Engineer: Which surface does this nanobody cover on its target, urease subunit gamma from Nitrososphaerota?

The target sequence is: MIYIKITVKGEPDTSPFTKIHQYSTKTDEEIFINSAIMIKDRLNRNLKININEAITIYSEFIVSELRKGRPIEQIQKNAACILRPEQVMIGVPETLRTISFEVTLDDESMNLIVLNTPIQISDYILKST

The starting nanobody is: QGQLVESGGGLVQPGGSLRLSCADAGDIDSTLIMAWYRQAPGKERELVARIGRFNFTSYADFVKGRFTISRDNAKSTLYLQMNSLKPEDTAMYYCARLDLDSDGDDYWGQGTRVTVSA

Predicted starting complex, target first:
Amino acid sequence: MIYIKITVKGEPDTSPFTKIHQYSTKTDEEIFINSAIMIKDRLNRNLKININEAITIYSEFIVSELRKGRPIEQIQKNAACILRPEQVMIGVPETLRTISFEVTLDDESMNLIVLNTPIQISDYILKST
Amino acid sequence: QGQLVESGGGLVQPGGSLRLSCADAGDIDSTLIMAWYRQAPGKERELVARIGRFNFTSYADFVKGRFTISRDNAKSTLYLQMNSLKPEDTAMYYCARLDLDSDGDDYWGQGTRVTVSA
């Protein structure tokens, strides 16, 4: 069972919007995973994705990393490295200023993942040494 | 925990081509970013090219379409195809990567030397 509540917050004078996804059965979870696979294939073919597709990519990444037991702080840091502005439609980076993911897997406690401006203009620079 | 091992460097005439290889002991699911850097004598190390998780690539301005970064996931190998080489491309070339579980630490190879001279 996967339960995800997604809250997107933009500029202070705009209303946030919320999406709820619930995948109760193994078949539901397979549909979620297959949707993410289709979007990854579009990215690998250099096609731009829209805001809902970007949210799906982040959601699948977060679920995968939580199931591996990765700490939330590391998931948040790594999620900021998976999509670049050139991979999304115009306006998507600016719309996704803050994304909150409230993720409940099976009977476990809710996990809160918060991404701040995850699609960044500046490139990630590898540390020297 | 593998080590990055660069190869394919050498001496080449201006206008020539080389293909650099980097053996990567990791896989695509464990890697965030892979890159090629270079360092000429007396200069700072500079980014040449990088590739992200979904094959997004970017290049330094001085590349101007002459180099192509690519990855072969089946062989766990990163490549840099270098065409139309110029004397100013003479440098040590380093492969680098950042992994998902590194807490921001990256891995570097020992480098391969490229010399472009008449």
């Amino acid at each position: 069972m996967i339960y995800i509540k997604i809250t997107v917050k933009g500029e202070p004078d705009t209303s946030p919007f919320t999406k709820i996804h619930q995948y109760s059965t193994k078949t539901d979870e397979e549909i979620f995973i297959n949707s993410a696979i289709m979007i990854k294939d579009r990215l690998n073919r250099n096609l731009k994705i829209n805001i809902n597709e970007a949210i799906t990519i982040y959601s699948e990444f977060i679920v995968s990393e939580l199931r591996k037991g990765r700490p939330i702080e590391q998931i948040q840091k790594n999620a900021a490295c998976i999509l670049r502005p050139e991979q999304v439609m115009i306006g998507v980076p600016e719309t996704l200023r803050t994304i909150s993911f409230e993720v409940t897997l099976d009977d476990e406690s809710m996990n809160l993942i918060v991404l701040n401006t995850p699609i960044q203009i500046s490139d990630y620079i590898l540390k020297s040494t | 925990q593998g080590q990055l091992v660069e190869s394919g460097g050498g001496l080449v005439q201006p206008g020539g081509s080389l293909r650099l290889s980097c053996a990567d002991a990791g896989d695509i699911d464990s890697t965030l970013i892979m890159a090629w850097y270079r360092q000429a004598p007396g200069k700072e190390r500079e980014l040449v090219a990088r590739i992200g998780r979904f094959n997004f690539t970017s290049y330094a301005d001085f590349v101007k379409g002459r180099f192509t970064i690519s990855r072969d996931n089946a062989k766990s190998t990163l490549y840099l195809q270098m065409n139309s080489l110029k004397p100013e491309d003479t440098a040590m070339y380093y492969c680098a990567r950042l992994d998902l579980d590194s807490d921001g630490d990256d891995y570097w190879g020992q480098g391969t030397r490229v010399t472009v001279s008449a």

Analyst: It covers a helical face and the target's C-terminal tail. Binder Phe54 sits among target Lys40, Leu43, Ile57, Ile82 and Leu83, while binder Tyr37 and Leu98 meet Leu126 in the tail. Numbering is sequential along each chain, without an antibody scheme. Every structure and binding outcome here is computed rather than measured.

Engineer: How does Ser58→Asp, in CDR2, stack up against the starting sequence?

Analyst: Behind it in predicted binding. Ser58 only grazes target Asp123, and the mutant has no reliable pose. Two neighbouring carboxylates may repel.

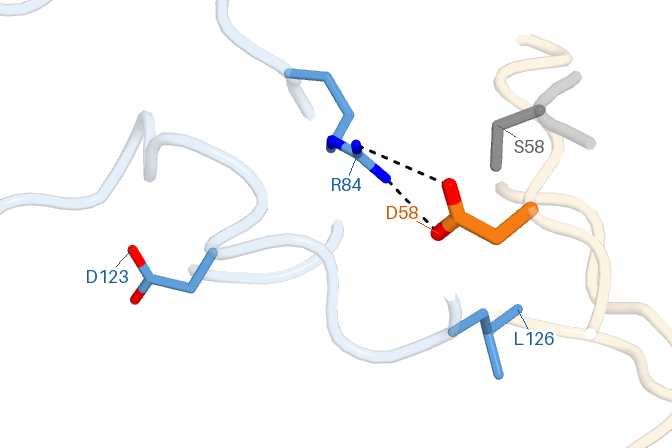
Ser58→Asp, with the old side chain gray, the new one orange, and target Arg84, Asp123 and Leu126 blue. Dashes in these pictures mark polar contacts in a single prediction; the text follows the consensus of the predictions, so the two can differ.

Engineer: Does Arg50→Gly, also in CDR2, leave binding better or worse?

Analyst: Worse, by prediction. Arg50 forms a salt bridge with target Asp123 but lies near the positive target Arg84. Glycine cannot be placed confidently; it presumably gives up the bridge and offers nothing in return.

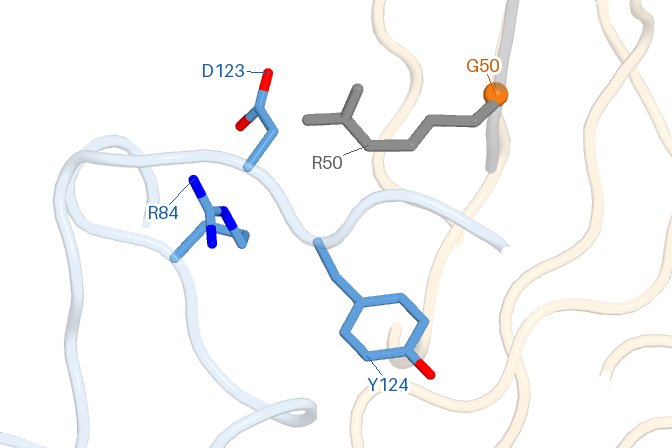
Arg50→Gly overlaid on the parent pose, with target Arg84, Asp123 and Tyr124.

Engineer: Describe the change in affinity from Asp103→Thr, in CDR3.

Analyst: Predicted affinity falls. Asp103 brushes target Gln74 and Lys77, and the mutant's pose is uncertain. Such faint contacts don't explain the loss.

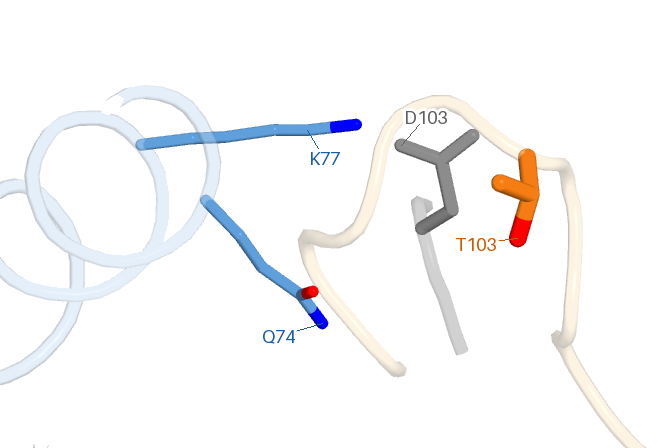
Asp103→Thr overlaid on the parent pose, with target Gln74 and Lys77.

Engineer: How does Phe54→Val, in CDR2, compare with the parent sequence?

Analyst: It is predicted to trail. The ring occupies the largely hydrophobic pocket around target Leu43, Ile57 and Ile82. No dependable pose emerges with valine, which is probably too short to fill that space.

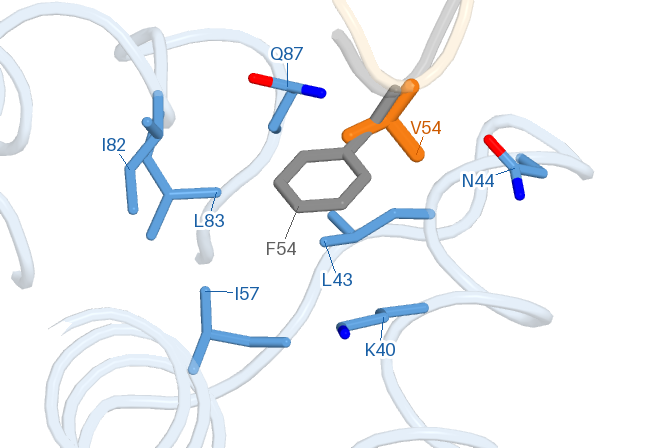
Phe54→Val overlaid on the parent pose, with target Leu43, Ile57 and Ile82.

Engineer: Is binding better or worse with Gly104→Lys, in CDR3?

Analyst: Worse, as modelled. Gly104 lightly touches target Lys77, Tyr124 and Lys127. The mutant's geometry is unresolved, but a long, positive side chain may be unwelcome beside those lysines.

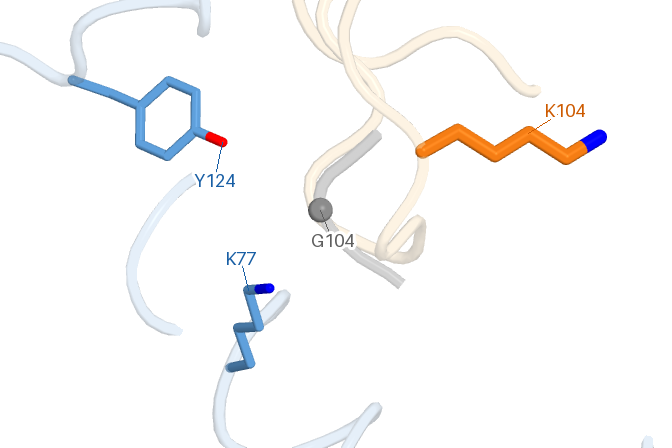
Gly104→Lys overlaid on the parent pose, with target Lys77 and Tyr124.

Engineer: What happens to affinity with Asp101→Tyr, in the same loop?

Analyst: Predicted affinity drops. Asp101 sits just within reach of target Arg70 and Gln74. Losing a weak attraction to that arginine could matter, though there is no trustworthy mutant pose to confirm it.

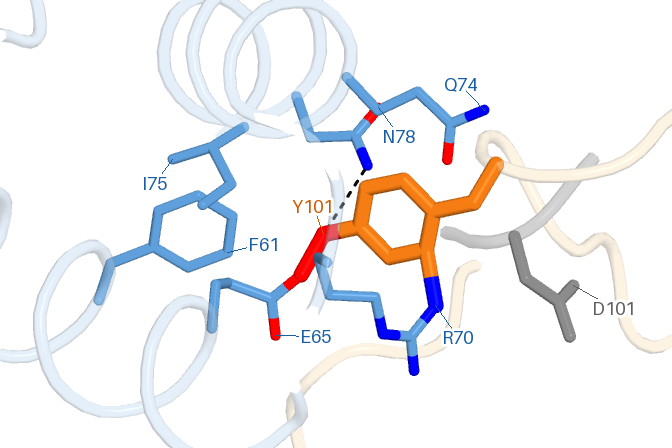
Asp101→Tyr with target Phe61, Arg70 and Gln74.

Engineer: Where does Arg50→Trp stand against the parent sequence?

Analyst: Behind it, by prediction. Tryptophan cannot keep the salt bridge to target Asp123, and its placement is unclear. A bulky neutral ring seems a poor match for this charged patch.

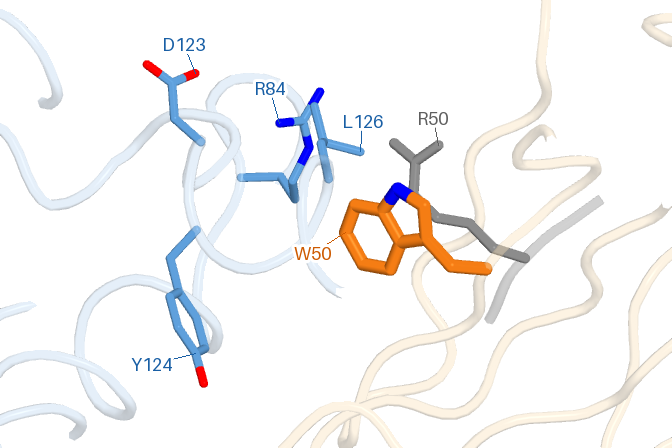
Arg50→Trp with target Arg84, Asp123 and Tyr124.

Engineer: Tell me whether Asp103→Trp makes binding better or worse.

Analyst: Neither; predicted binding is about equal, so the parent sequence stays. Aspartate hardly engages target Gln74 and Lys77, and tryptophan has no well-defined position. The contacts don't show why it is tolerated when threonine is not.

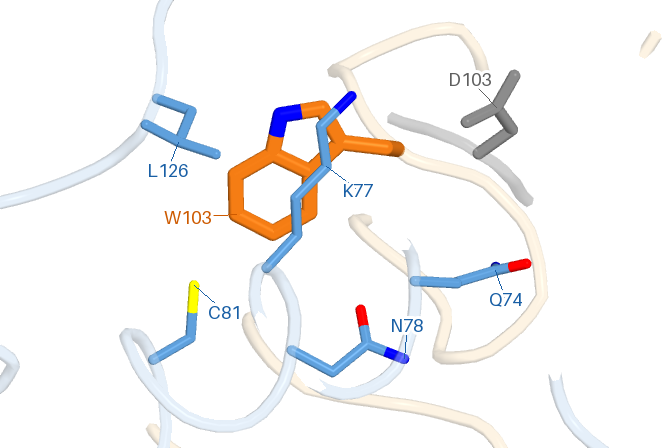
Asp103→Trp with target Gln74, Lys77 and Asn78.

Engineer: How does affinity respond to Arg50→Glu?

Analyst: Predicted affinity rises, and this mutant becomes the parent sequence. The salt bridge to target Asp123 gives way to one with target Arg84. Glycine and tryptophan also remove the positive charge yet fare worse, so the gain probably comes from turning repulsion into attraction.

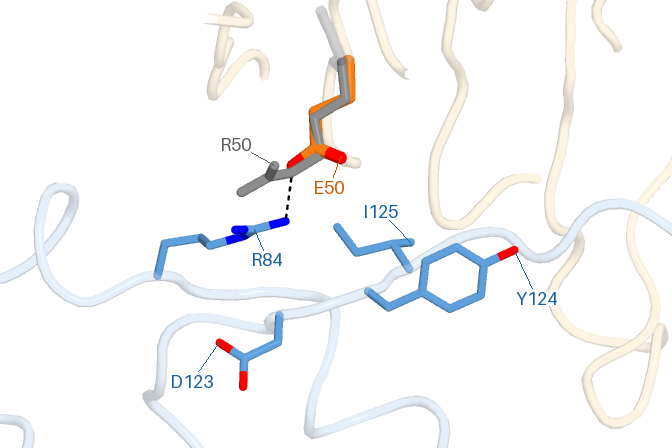
Arg50→Glu with target Arg84, Asp123, Tyr124 and Ile125.

Engineer: How does Phe54→Glu measure up to that new parent sequence?

Analyst: Far behind in predicted binding. Phenylalanine rests against target Lys40, Leu43, Ile57 and Ile82, whereas the mutant has no convincing pose. Burying a carboxylate there likely costs more than the lysine could repay.

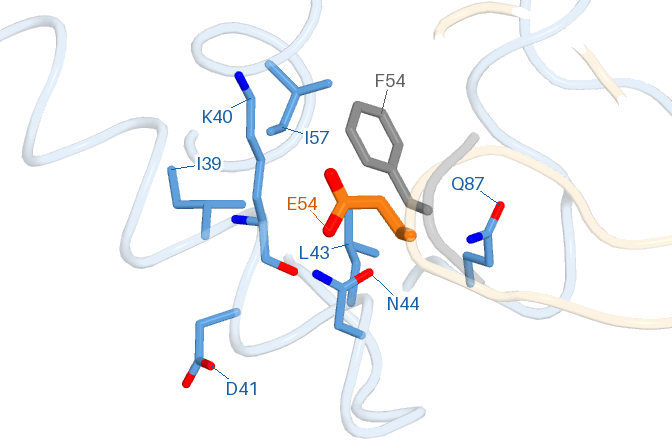
Phe54→Glu overlaid on the parent pose, with target Lys40, Leu43 and Ile57.

Engineer: Does Leu100→Tyr, in CDR3, help or hurt binding?

Analyst: It is predicted to hurt badly. Leu100 lies against target Phe61 and Asn78, and its backbone hydrogen-bonds to the latter. The mutant's arrangement is uncertain, but the larger ring may crowd the site and disturb that bond.

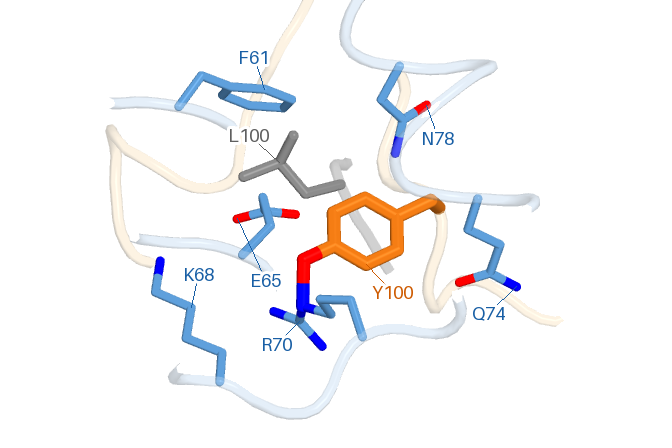
Leu100→Tyr with target Phe61, Gln74 and Asn78.

Engineer: Describe the effect of Phe54→Tyr on affinity.

Analyst: Predicted affinity rises, and Tyr54 joins Glu50 in the parent sequence. The ring still meets target Lys40, Leu43, Ile57 and Ile82, and the residue's backbone gains a hydrogen bond to target Gln87. The hydroxyl may therefore help indirectly, by reseating the loop. The gain comes even though binder Arg53 approaches the like-charged target Lys68 and binder Ile33 loses contact with target Cys81.

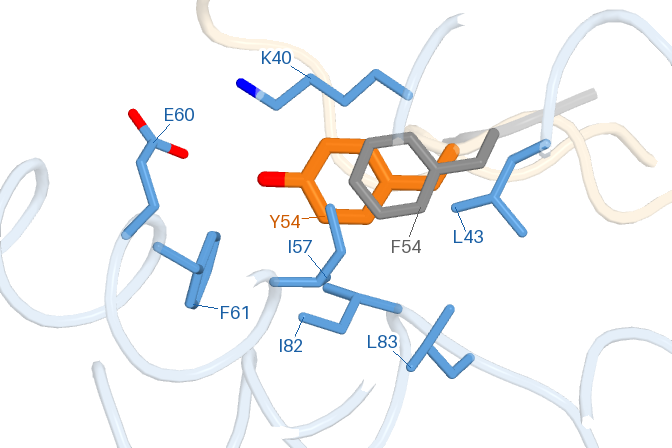
Phe54→Tyr with target Lys40, Leu43, Ile57 and Ile82.

Engineer: How does Tyr54→Asp stack up?

Analyst: Far behind the parent sequence, as computed. Tyrosine supplies pocket packing and the bond to target Gln87, while aspartate yields no credible pose. As with glutamate, an acid appears ill-suited to these hydrophobic walls.

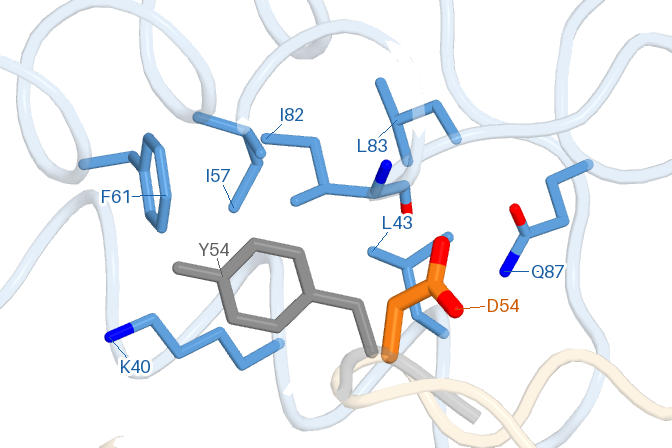
Tyr54→Asp overlaid on the parent pose, with target Leu43, Ile57, Ile82 and Gln87.

Engineer: Is binding better or worse after Asp106→Leu, in CDR3?

Analyst: Better, by prediction, and Leu106 is carried forward. Asp106 touches target Leu126 and Lys127 in the starting design but has no consistent partner in the current parent sequence. Leucine nestles against target Leu126, plausibly extending the hydrophobic cluster around it.

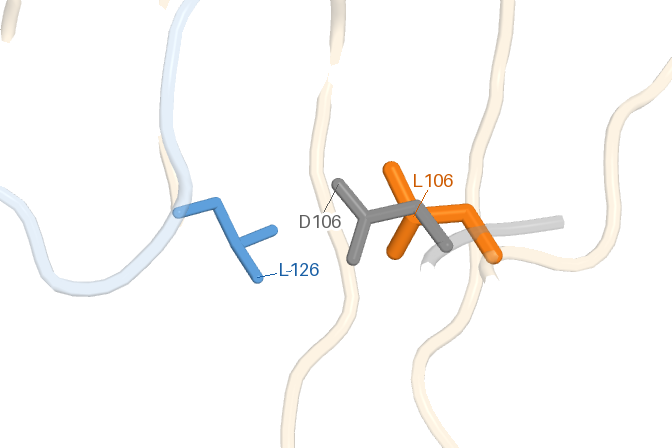
Asp106→Leu with target Leu126.

Engineer: What does Leu100→Ala do to affinity?

Analyst: Predicted affinity holds steady, and leucine stays. Alanine loses the packing against target Phe61 and Asn78, but its backbone bonds to target Gln74 as well as Asn78, and binder Leu32 now reaches Phe61. These contacts may compensate, and the position seems to accept shrinking more readily than enlargement.

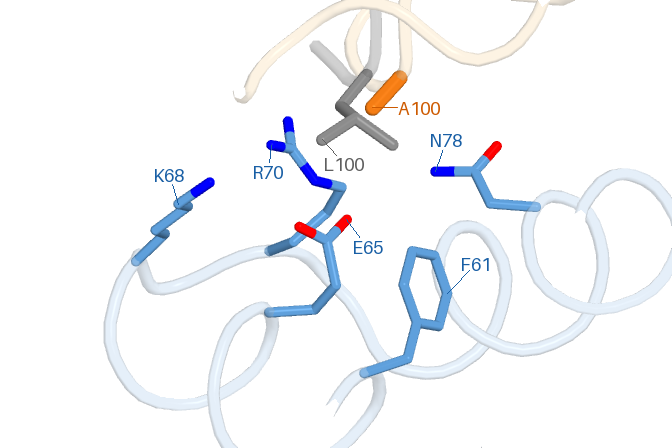
Leu100→Ala with target Phe61 and Asn78.

Engineer: How does Glu50→Arg compare with the parent sequence?

Analyst: It is predicted to fall far behind. By now Glu50 leans on target Tyr124 and hydrogen-bonds to the backbone of target Ile125, rather than bridging to Arg84. Arginine has no secure placement; it probably forfeits that bond and restores repulsion with target Arg84.

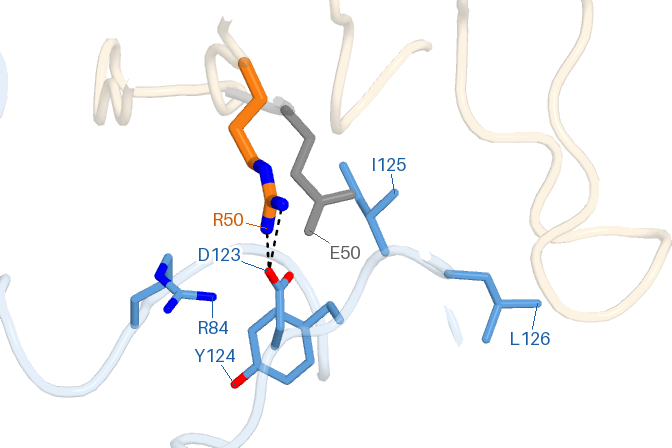
Glu50→Arg with target Arg84, Tyr124 and Ile125.

Engineer: Tell me whether Phe56→Tyr, in CDR2, strengthens or weakens binding.

Analyst: Neither; modelled binding is about equal, so the substitution is not kept. Both rings contact target Arg84 and Gln87, and tyrosine exchanges target Ile82 for Ile125, apparently an even trade.

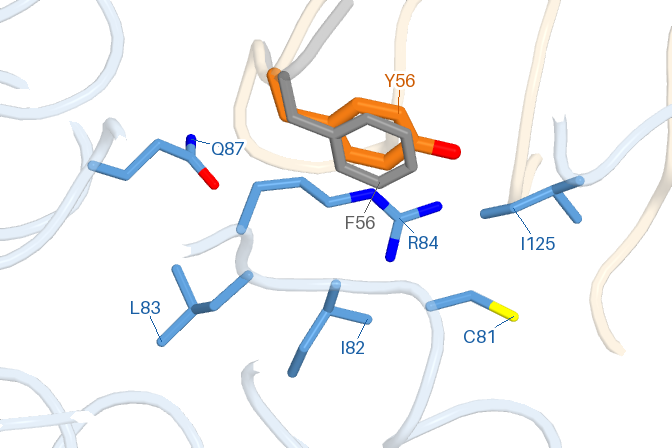
Phe56→Tyr with target Ile82, Arg84, Gln87 and Ile125.

Engineer: Describe the change in affinity from Tyr54→Phe.

Analyst: Predicted affinity falls sharply. Phenylalanine keeps the pocket contacts and adds target Leu83, but the backbone bond to target Gln87 disappears, and binder Phe56 loses target Ile82. This suggests that tyrosine helps position the surrounding loop, though the contacts may not explain the full size of the drop.

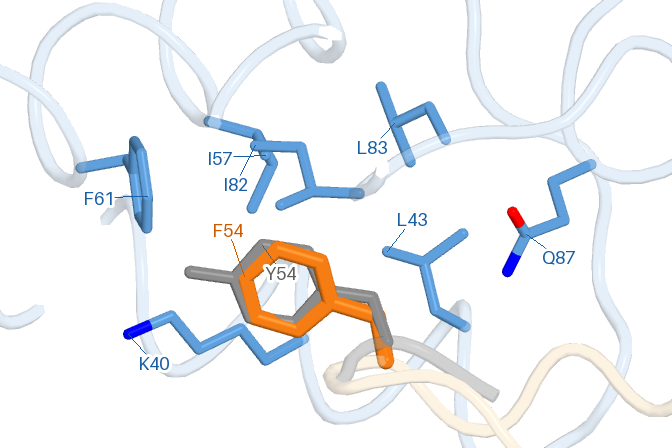
Tyr54→Phe with target Leu43, Ile82, Leu83 and Gln87.

Engineer: Which design comes out best overall?

Analyst: Arg50→Glu/Phe54→Tyr/Asp106→Leu. It is predicted to bind far better than the start, with moderate confidence in the modelled interface.

Its sequence is: QGQLVESGGGLVQPGGSLRLSCADAGDIDSTLIMAWYRQAPGKERELVAEIGRYNFTSYADFVKGRFTISRDNAKSTLYLQMNSLKPEDTAMYYCARLDLDSDGDLYWGQGTRVTVSA

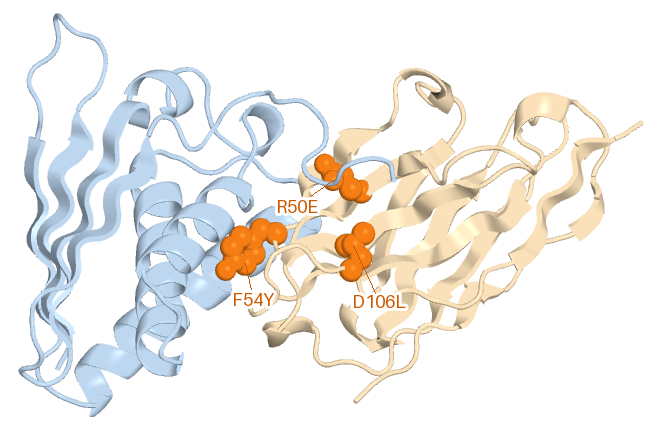
The final complex, with the target pale blue, the binder pale orange and the Arg50→Glu/Phe54→Tyr/Asp106→Leu side chains as orange spheres.

Engineer: What does this target want from a binder?

Analyst: On the helical face, the predictions favor an aromatic ring at binder position 54, preferably tyrosine, in the pocket lined by target Leu43, Ile57 and Ile82. Beside it, position 56 accepts phenylalanine or tyrosine. Position 100 takes leucine or alanine, both of which keep a backbone bond to target Asn78.

Along the tail, they favor glutamate at binder position 50, near target Arg84 and the Ile125 backbone. They also favor leucine at 106, where it joins binder Ile33, Tyr37 and Leu98 around target Leu126.

They argue against valine or an acid at binder position 54, tyrosine at 100, and arginine, glycine or tryptophan at 50. Even lightly touching positions matter: aspartate at 58, tyrosine at 101, threonine at 103 and lysine at 104 each lower the starting design's predicted binding.